# Reading a Binder Interface, One Change at a Time: A DUF6699 Domain

The target is a DUF6699 domain-containing protein from Strophariaceae. Its binding site poses a mixed chemical problem. Arginines (Arg116, Arg120, Arg173, Arg174) spread positive charge across it, while Phe73, Phe74, Leu149 and Leu150 offer greasy surface close by. A binder must satisfy both, and bury no charge without a partner.

Everything here, structures and binding effects alike, is computed; nothing has been measured.

Target sequence: MTELIINPLLAYSQHDLAPQSLGGPFPCPIVWDMRRPTEYVHYIGSGQPLTFADLAQLATQPLRESLEITCGFFPGDWPIKITRPAGITVTDVLEAICASMLRRISHAEWNALSEREQGRIKKEFDARWQAADDGGECRQNGVLRKDCLLQHTLFGGLSVYPGMQDKLILSVRRAR

Starting binder sequence: MTEEELKKKVEELMEEWKENPDEFTNPFEIQDYLEKKFNPIDLEQVSHYMQVHGSFREIIVINNSR

Modelled complex:
């Protein structure tokens, strides 16, 4: 059938690689720390937020009513599944990633991690609740998937999974 | 790098790590290693290739299965 094309706002692209103030080449047109709400997504050059029209665009061409996103930097197989009968939009993708990052990790998932990995994630978790206005509540709610990103919290673009048209790979980038 | 150069380079790295496994406990340790070895443009290409093909998790599974 037709080849799946990811909306340029979301797509990983080698053609946009250039040294940037964020510590290296930046392969997509938006900057987003995925630990933050989607309102903080902005264009790399201008720094302007995405417009309503940008967000309303379809995420792929041809449109898809169902997509699955995975990330190789997650400690688990945490698929982000998106369903939209009218066609999945840029907004739908960004919100689904954001919602996934806010999920708690299970005791089983935590216990499967090595002591070193647990220590690194705990450092990110501690930094988060110690900086939060509602720190005590954040601490009691425990480790979230976003804590498992460590220093690679920036959205790095989407790629099509080899051989599968409805499965996308989320790339992540070091923040600092 | 071209796609064939990327594939060849990643295959060389994977073979080296499989034969002489380092104590990588997560994909970010591998990423740290890559950051020391490659300039920013090559690093981005290698890292992306490895993310798409599941290479980070493959090495971690091998190291942990020992």
């Amino acid at each position: 059938m037709t080849e799946l094309i990811i909306n340029p706002l979301l797509a990983y692209s080698q053609h946009d690689l250039a040294p940037q103030s964020l510590g290296g080449p930046f392969p997509c047109p938006i900057v987003w720390d995925m630990r933050r709400p989607t309102e903080y997504v902005h264009y790399i050059g201008s720094g302007q937020p995405l417009t309503f029209a940008d967000l309303a665009q379809l995420a792929t061409q041809p449109l898809r009513e169902s997509l699955e996103i995975t990330c190789g930097f997650f400690p688990g197989d945490w698929p982000i599944k998106i369903t939209r009968p009218a066609g999945i939009t840029v907004t739908d993708v960004l919100e689904a990633i954001c919602a996934s990052m806010l999920r708690r990790i299970s005791h089983a998932e935590w216990n499967a991690l090595s002591e070193r990995e647990q220590g690194r994630i705990k450092k990110e978790f501690d930094a988060r609740w110690q900086a939060a206005d509602d720190g005590g509540e954040c601490r009691q709610n425990g480790v979230l998937r976003k804590d498992c990103l460590l220093q690679h919290t920036l959205f790095g673009g989407l790629s099509v999974y080899p051989g599968m048209q409805d499965k996308l790979i989320l790339s992540v980038r070091r923040a600092r | 790098m071209t796609e064939e150069e990327l594939k060849k380079k990643v295959e060389e790295l994977m073979e080296e790590w499989k034969e002489n496994p380092d104590e990588f406990t997560n994909p970010f340790e591998i990423q740290d290693y890559l950051e020391k070895k490659f300039n920013p443009i090559d690093l981005e290409q290698v890292s992306h290739y490895m993310q798409v093909h599941g290479s980070f998790r493959e090495i971690i599974v091998i190291n942990n299965s020992r």

The binder is a 66-residue minibinder with four helices. Its starting version has no confidently predicted pose. Each mutant below is compared with the working design, meaning the best version so far.

## 1. E29D

Here E29D is predicted to raise binding. Position 29 lies in the binder's helix 2. With no reliable starting pose, Glu29 has no contacts to compare, but Asp29 is modelled in salt bridges with the target's Arg116 and Arg120. Both acids carry a negative charge, so charge alone cannot explain the gain; the shorter side chain may simply fit better. The working design now carries Asp29.

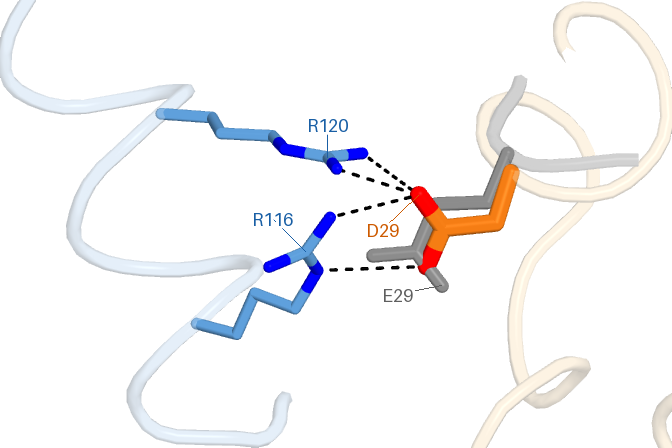
Close-up of E29D, with the old side chain in gray, the new one in orange, and the target's Arg116 and Arg120 in blue. Dashes in these pictures mark polar contacts in a single prediction; some don't hold up in repeat predictions, and the text doesn't count them.

## 2. P40L and R57H

Together, P40L and R57H likely make a looser binder than the working design, by prediction. In helix 3, Pro40 grazes the target's Pro25, and Leu40 packs against it more fully. In helix 4, Arg57 lightly touches the target's Pro75 and Gly76, whereas His57 only brushes Gly72. The better packing at 40 does not rescue the pair. The shorter histidine may cost some reach, but the two changes are not separated. Pro40 and Arg57 stay.

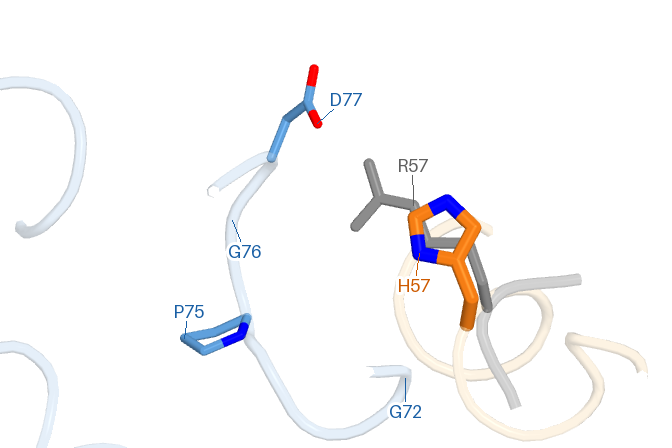
Close-up of R57H near the target's Gly72, Pro75, Gly76 and Asp77.

## 3. F56P

Scored next: F56P. Verdict: a predicted loss. Phe56, in helix 4, packs on the target's Phe73, one aromatic ring against another. With Pro56 the model no longer settles on a confident pose, so there are no new contacts to read. Proline disrupts helices and is a smaller, non-aromatic surface; either could contribute. Phe56 stays.

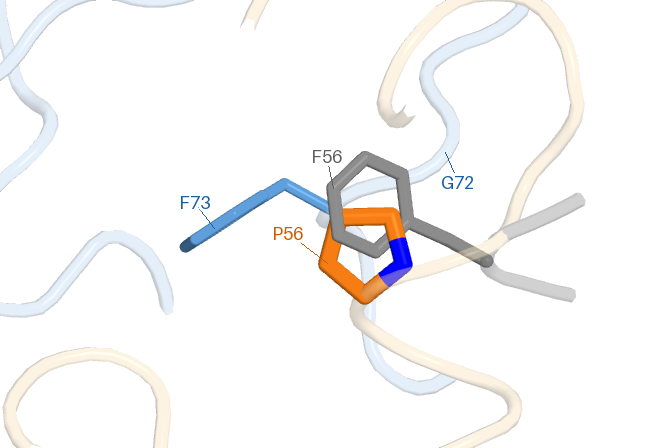
Close-up of F56P beside the target's Gly72 and Phe73.

## 4. E35W

Here E35W is predicted to lower binding. Glu35, in helix 2, forms a salt bridge with the target's Arg174. Trp35 is large and uncharged, so it cannot replace that pairing, and the confident pose disappears as well. Losing the negative charge opposite an arginine is the likeliest reason. Glu35 stays.

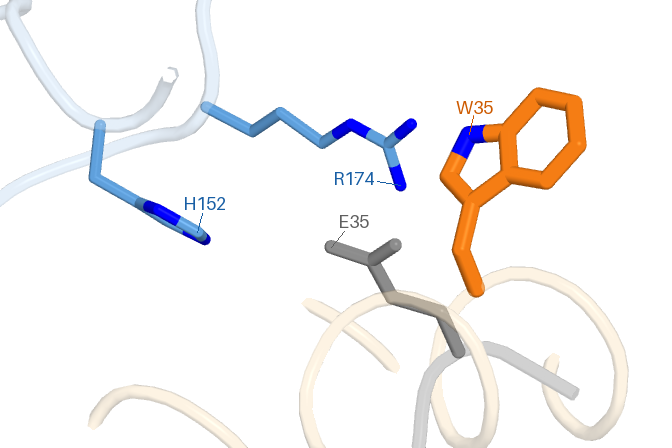
Close-up of E35W near the target's His152 and Arg174.

## 5. F28E

F28E likely makes a much tighter binder than the working design, by prediction. In helix 2, Phe28 packs on the target's Phe73, Leu149, Leu150 and His152. Glu28 gives up part of that greasy contact but still packs on Leu150 and Gln151. Its side chain also hydrogen-bonds to His152 and to the backbone of Gln151, and forms a salt bridge with Arg174, while its own backbone hydrogen-bonds to Arg174.

Some contacts elsewhere are lost, including the salt bridge from the binder's Asp29 to Arg120. Even so, an acid probably suits this arginine-bearing, polar pocket better than a phenyl ring does. Glu28 joins the working design.

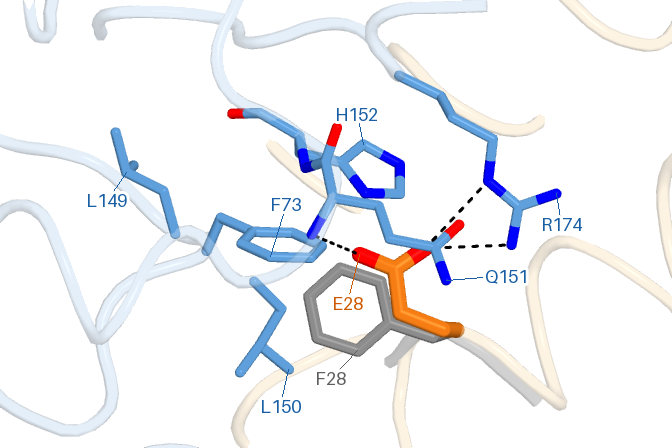
Close-up of F28E, with the old binder laid onto the new pose, among the target's Phe73, Leu149, Leu150, Gln151, His152 and Arg174.

## 6. T25N

Scored next: T25N. Verdict: neutral, as predicted binding barely moves. Thr25 sits in the loop before helix 2, packing on the target's Arg116 and making a backbone hydrogen bond to Arg120. Asn25 keeps the packing but loses that hydrogen bond. Meanwhile the binder's Glu35 gains a salt bridge with the target's Arg176, which may offset the loss. Thr25 stays.

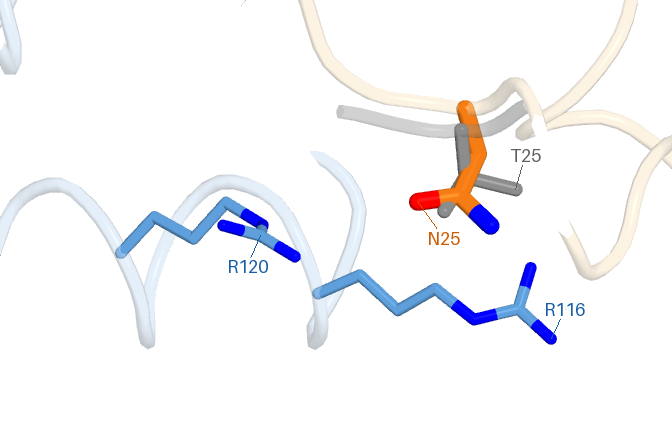
Close-up of T25N near the target's Arg116 and Arg120.

## 7. E15K and D32Q

Here E15K and D32Q together are predicted to lower binding severely. Position 15, in helix 1, has no steady contact with the target before or after. Asp32, in helix 2, holds a salt bridge with the target's Arg174, and the neutral Gln32 merely grazes that arginine. Hydrogen bonds from the binder's Arg57 to the target backbone at Cys71 and Phe74 vanish too. The lost charge at 32 is the natural suspect, though this mutant alone cannot prove it. Both original residues stay.

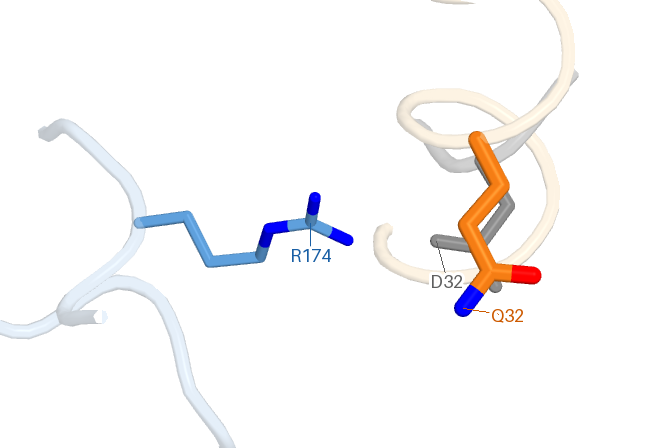
Close-up of D32Q and the target's Arg174.

## 8. D32H

D32H likely makes a far looser binder than the working design, by prediction. This mutant tests position 32 by itself. His32 finds no steady contact, and the Asp32 salt bridge with the target's Arg174 is gone. Histidine brings no negative charge to pair with arginine, which fits the result for Gln32 as well. Asp32 stays.

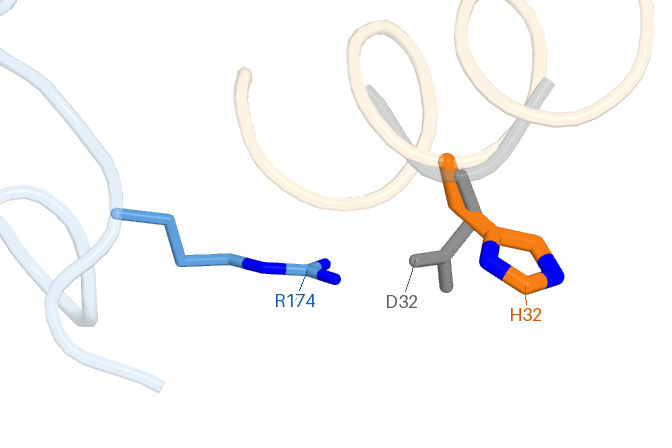
Close-up of D32H and the target's Arg174.

## 9. E28Q

Scored next: E28Q. Verdict: a large predicted loss. Gln28 is nearly the same size as Glu28 and still hydrogen-bonds to the target's His152 and Arg174. What it lacks is the charge, and with it the salt bridge to Arg174; packing on Leu150 also goes. Since size hardly changes, the missing negative charge is the probable cause. Glu28 stays.

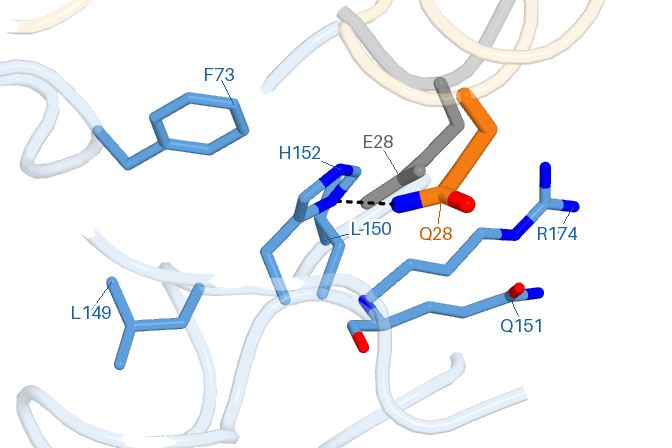
Close-up of E28Q among the target's Phe73, Leu149, Leu150, Gln151, His152 and Arg174.

## 10. N26D and F56L

Here N26D and F56L together are predicted to raise binding. In the loop before helix 2, Asn26 packs on the target's Arg120; Asp26 packs on Arg116, Glu117 and Arg120 and forms salt bridges with both arginines. In helix 4, Leu56 keeps the packing on Phe73 that Phe56 had. The binder's Asp29 also pairs with both arginines in this model. New charge pairing may help, but the two changes arrive together and neither can claim the gain. Asp26 and Leu56 both join the working design.

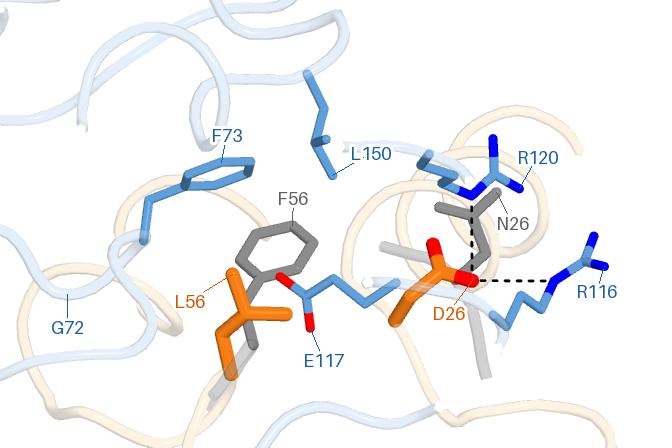
Close-up of N26D and F56L near the target's Gly72, Phe73, Arg116, Glu117, Arg120 and Leu150.

## 11. N64S

N64S likely makes the binder neither tighter nor looser than the working design, by prediction. Near the end of helix 4, Asn64 only skims the target's Ser114, and Ser64 does the same. One small polar residue replaces another at the edge of the interface, so little change is unsurprising. Asn64 stays.

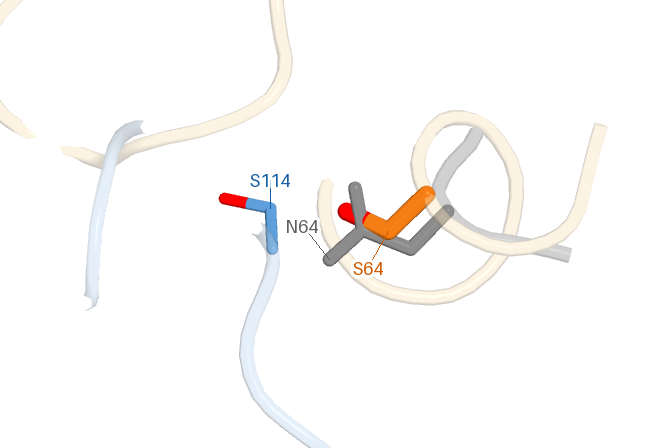
Close-up of N64S and the target's Ser114.

## 12. E28G and V52I

Scored next: E28G with V52I. Verdict: a predicted loss. Gly28 has no side chain, so only the backbone hydrogen bond to the target's Arg174 survives from Glu28's network. In helix 3, Ile52 packs on the target's Ile169 just as Val52 does. The stripped position 28 is the likelier culprit, although the changes were made together. Glu28 and Val52 stay.

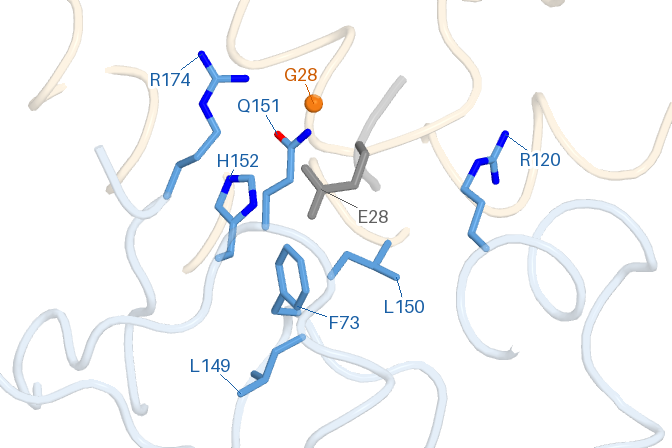
Close-up of E28G among the target's Phe73, Arg120, Leu149, Leu150, Gln151, His152 and Arg174.

## 13. E28D

Here E28D is predicted to lower binding. Asp28 keeps the negative charge and forms salt bridges with the target's Arg120 and Arg174. Yet it loses the packing on Leu150 and the hydrogen bonds to His152 and the backbone of Gln151. Asp is one carbon shorter than Glu, so it probably cannot serve all these partners at once. Glu28 stays.

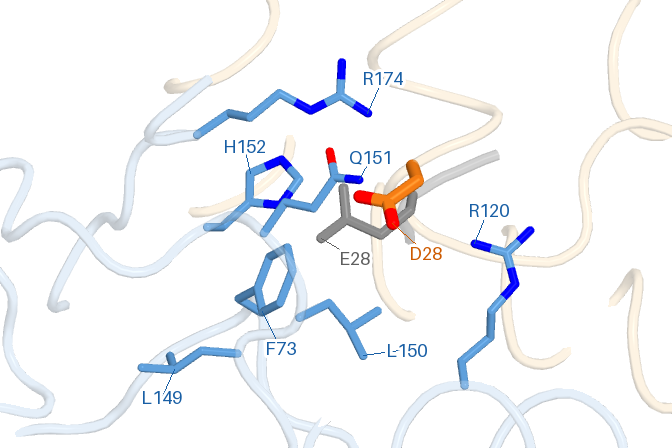
Close-up of E28D among the target's Phe73, Arg120, Leu149, Leu150, Gln151, His152 and Arg174.

## 14. D26L

D26L likely makes the binder neither tighter nor looser than the working design, by prediction. Leu26 loses Asp26's salt bridges with the target's Arg116 and Arg120 but still packs on both, and on Glu117. That retained packing may compensate, so a charge at 26 does not look essential. Asp26 stays.

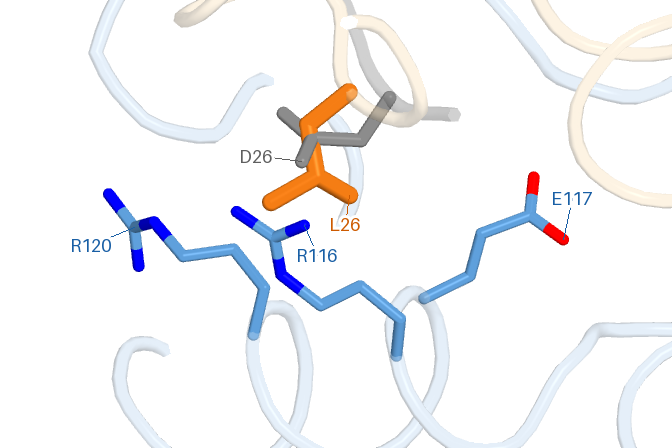
Close-up of D26L near the target's Arg116, Glu117 and Arg120.

## 15. E28D and D29R

Scored next: E28D with D29R. Verdict: a predicted loss. Asp28 keeps its contacts with the target's Gln151 and His152 but has no salt bridge with Arg174. Arg29 makes no steady contact, where Asp29 paired with Arg116 and Arg120. Placing positive charge near two arginines should be unfavorable, but E28D alone is already predicted to hurt, so the share due to Arg29 is unknown. Glu28 and Asp29 stay.

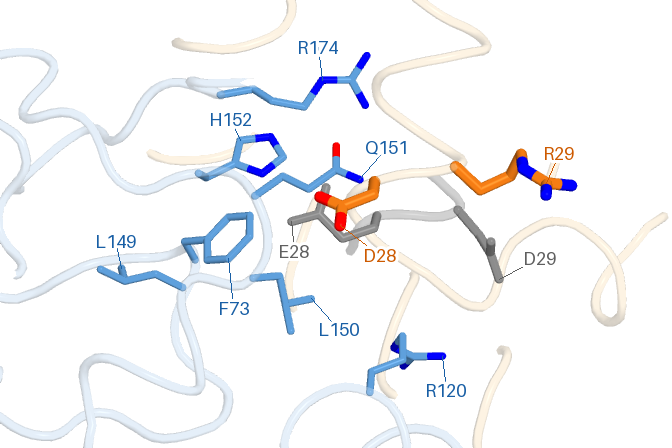
Close-up of E28D, from the mutant that also carries D29R, among the target's Phe73, Arg120, Leu149, Leu150, Gln151, His152 and Arg174.

## 16. Q51Y

Here Q51Y is predicted to lower binding severely. Gln51, in helix 3, hydrogen-bonds to the backbone of the target's Val172. Tyr51 keeps that bond and adds packing on Phe73, Ser171 and Val172. The contacts therefore do not explain the loss; tyrosine's bulk may impose a cost they do not show. Gln51 stays.

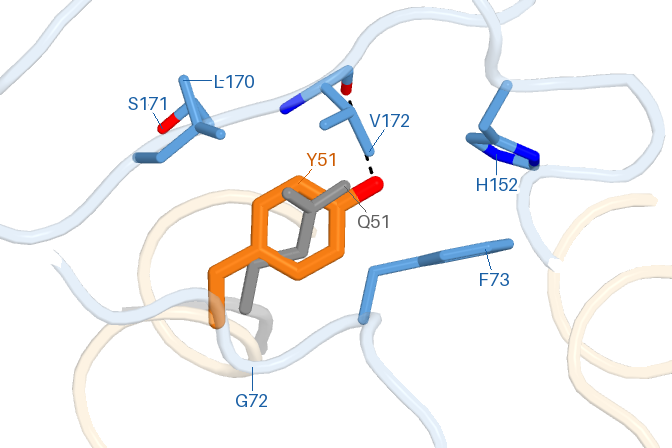
Close-up of Q51Y near the target's Gly72, Phe73, His152, Leu170, Ser171 and Val172.

## The final design

The best design is the working design from mutant 10, carrying N26D, F28E, E29D and F56L. It is predicted to bind far better than the start, with a confident modelled interface.

Final binder sequence: MTEEELKKKVEELMEEWKENPDEFTDPEDIQDYLEKKFNPIDLEQVSHYMQVHGSLREIIVINNSR

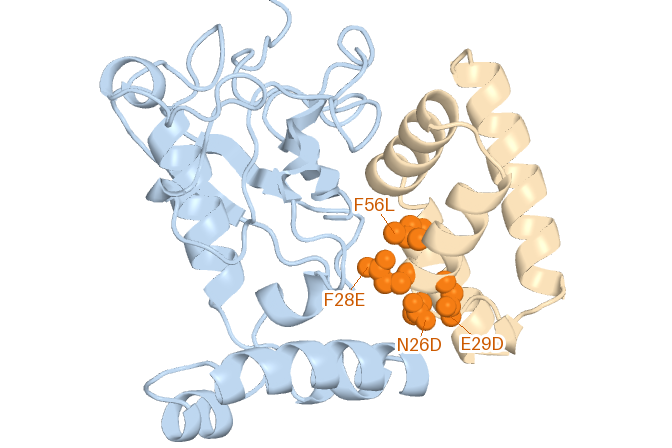
The whole final complex, with the target in pale blue, the binder in pale orange, and the side chains that differ from the start shown as orange spheres.

## What this target wants from a binder

The predictions favor an acidic helix 2 facing the target's arginines. Position 28 is the best tested: glutamate is preferred over phenylalanine, glutamine and aspartate, each tried alone, so both charge and length seem to matter. Position 32 favors aspartate, opposite Arg174, and position 35 favors glutamate over tryptophan. Aspartate at 29 is predicted to beat glutamate.

Around this charged strip, the predictions favor modest, well-fitted contacts. Position 56 accepts leucine against Phe73, at least alongside N26D, while proline there is predicted to hurt. Position 51 favors glutamine, hydrogen-bonded to the backbone of Val172, over bulky tyrosine. Positions 25, 26 and 64 look more forgiving.

What to avoid, by these predictions, is removing negative charge opposite Arg174, putting proline in helix 4 at position 56, or assuming that more packing always means tighter binding. Doubt remains over P40L, R57H and D29R, which were tried only in combination.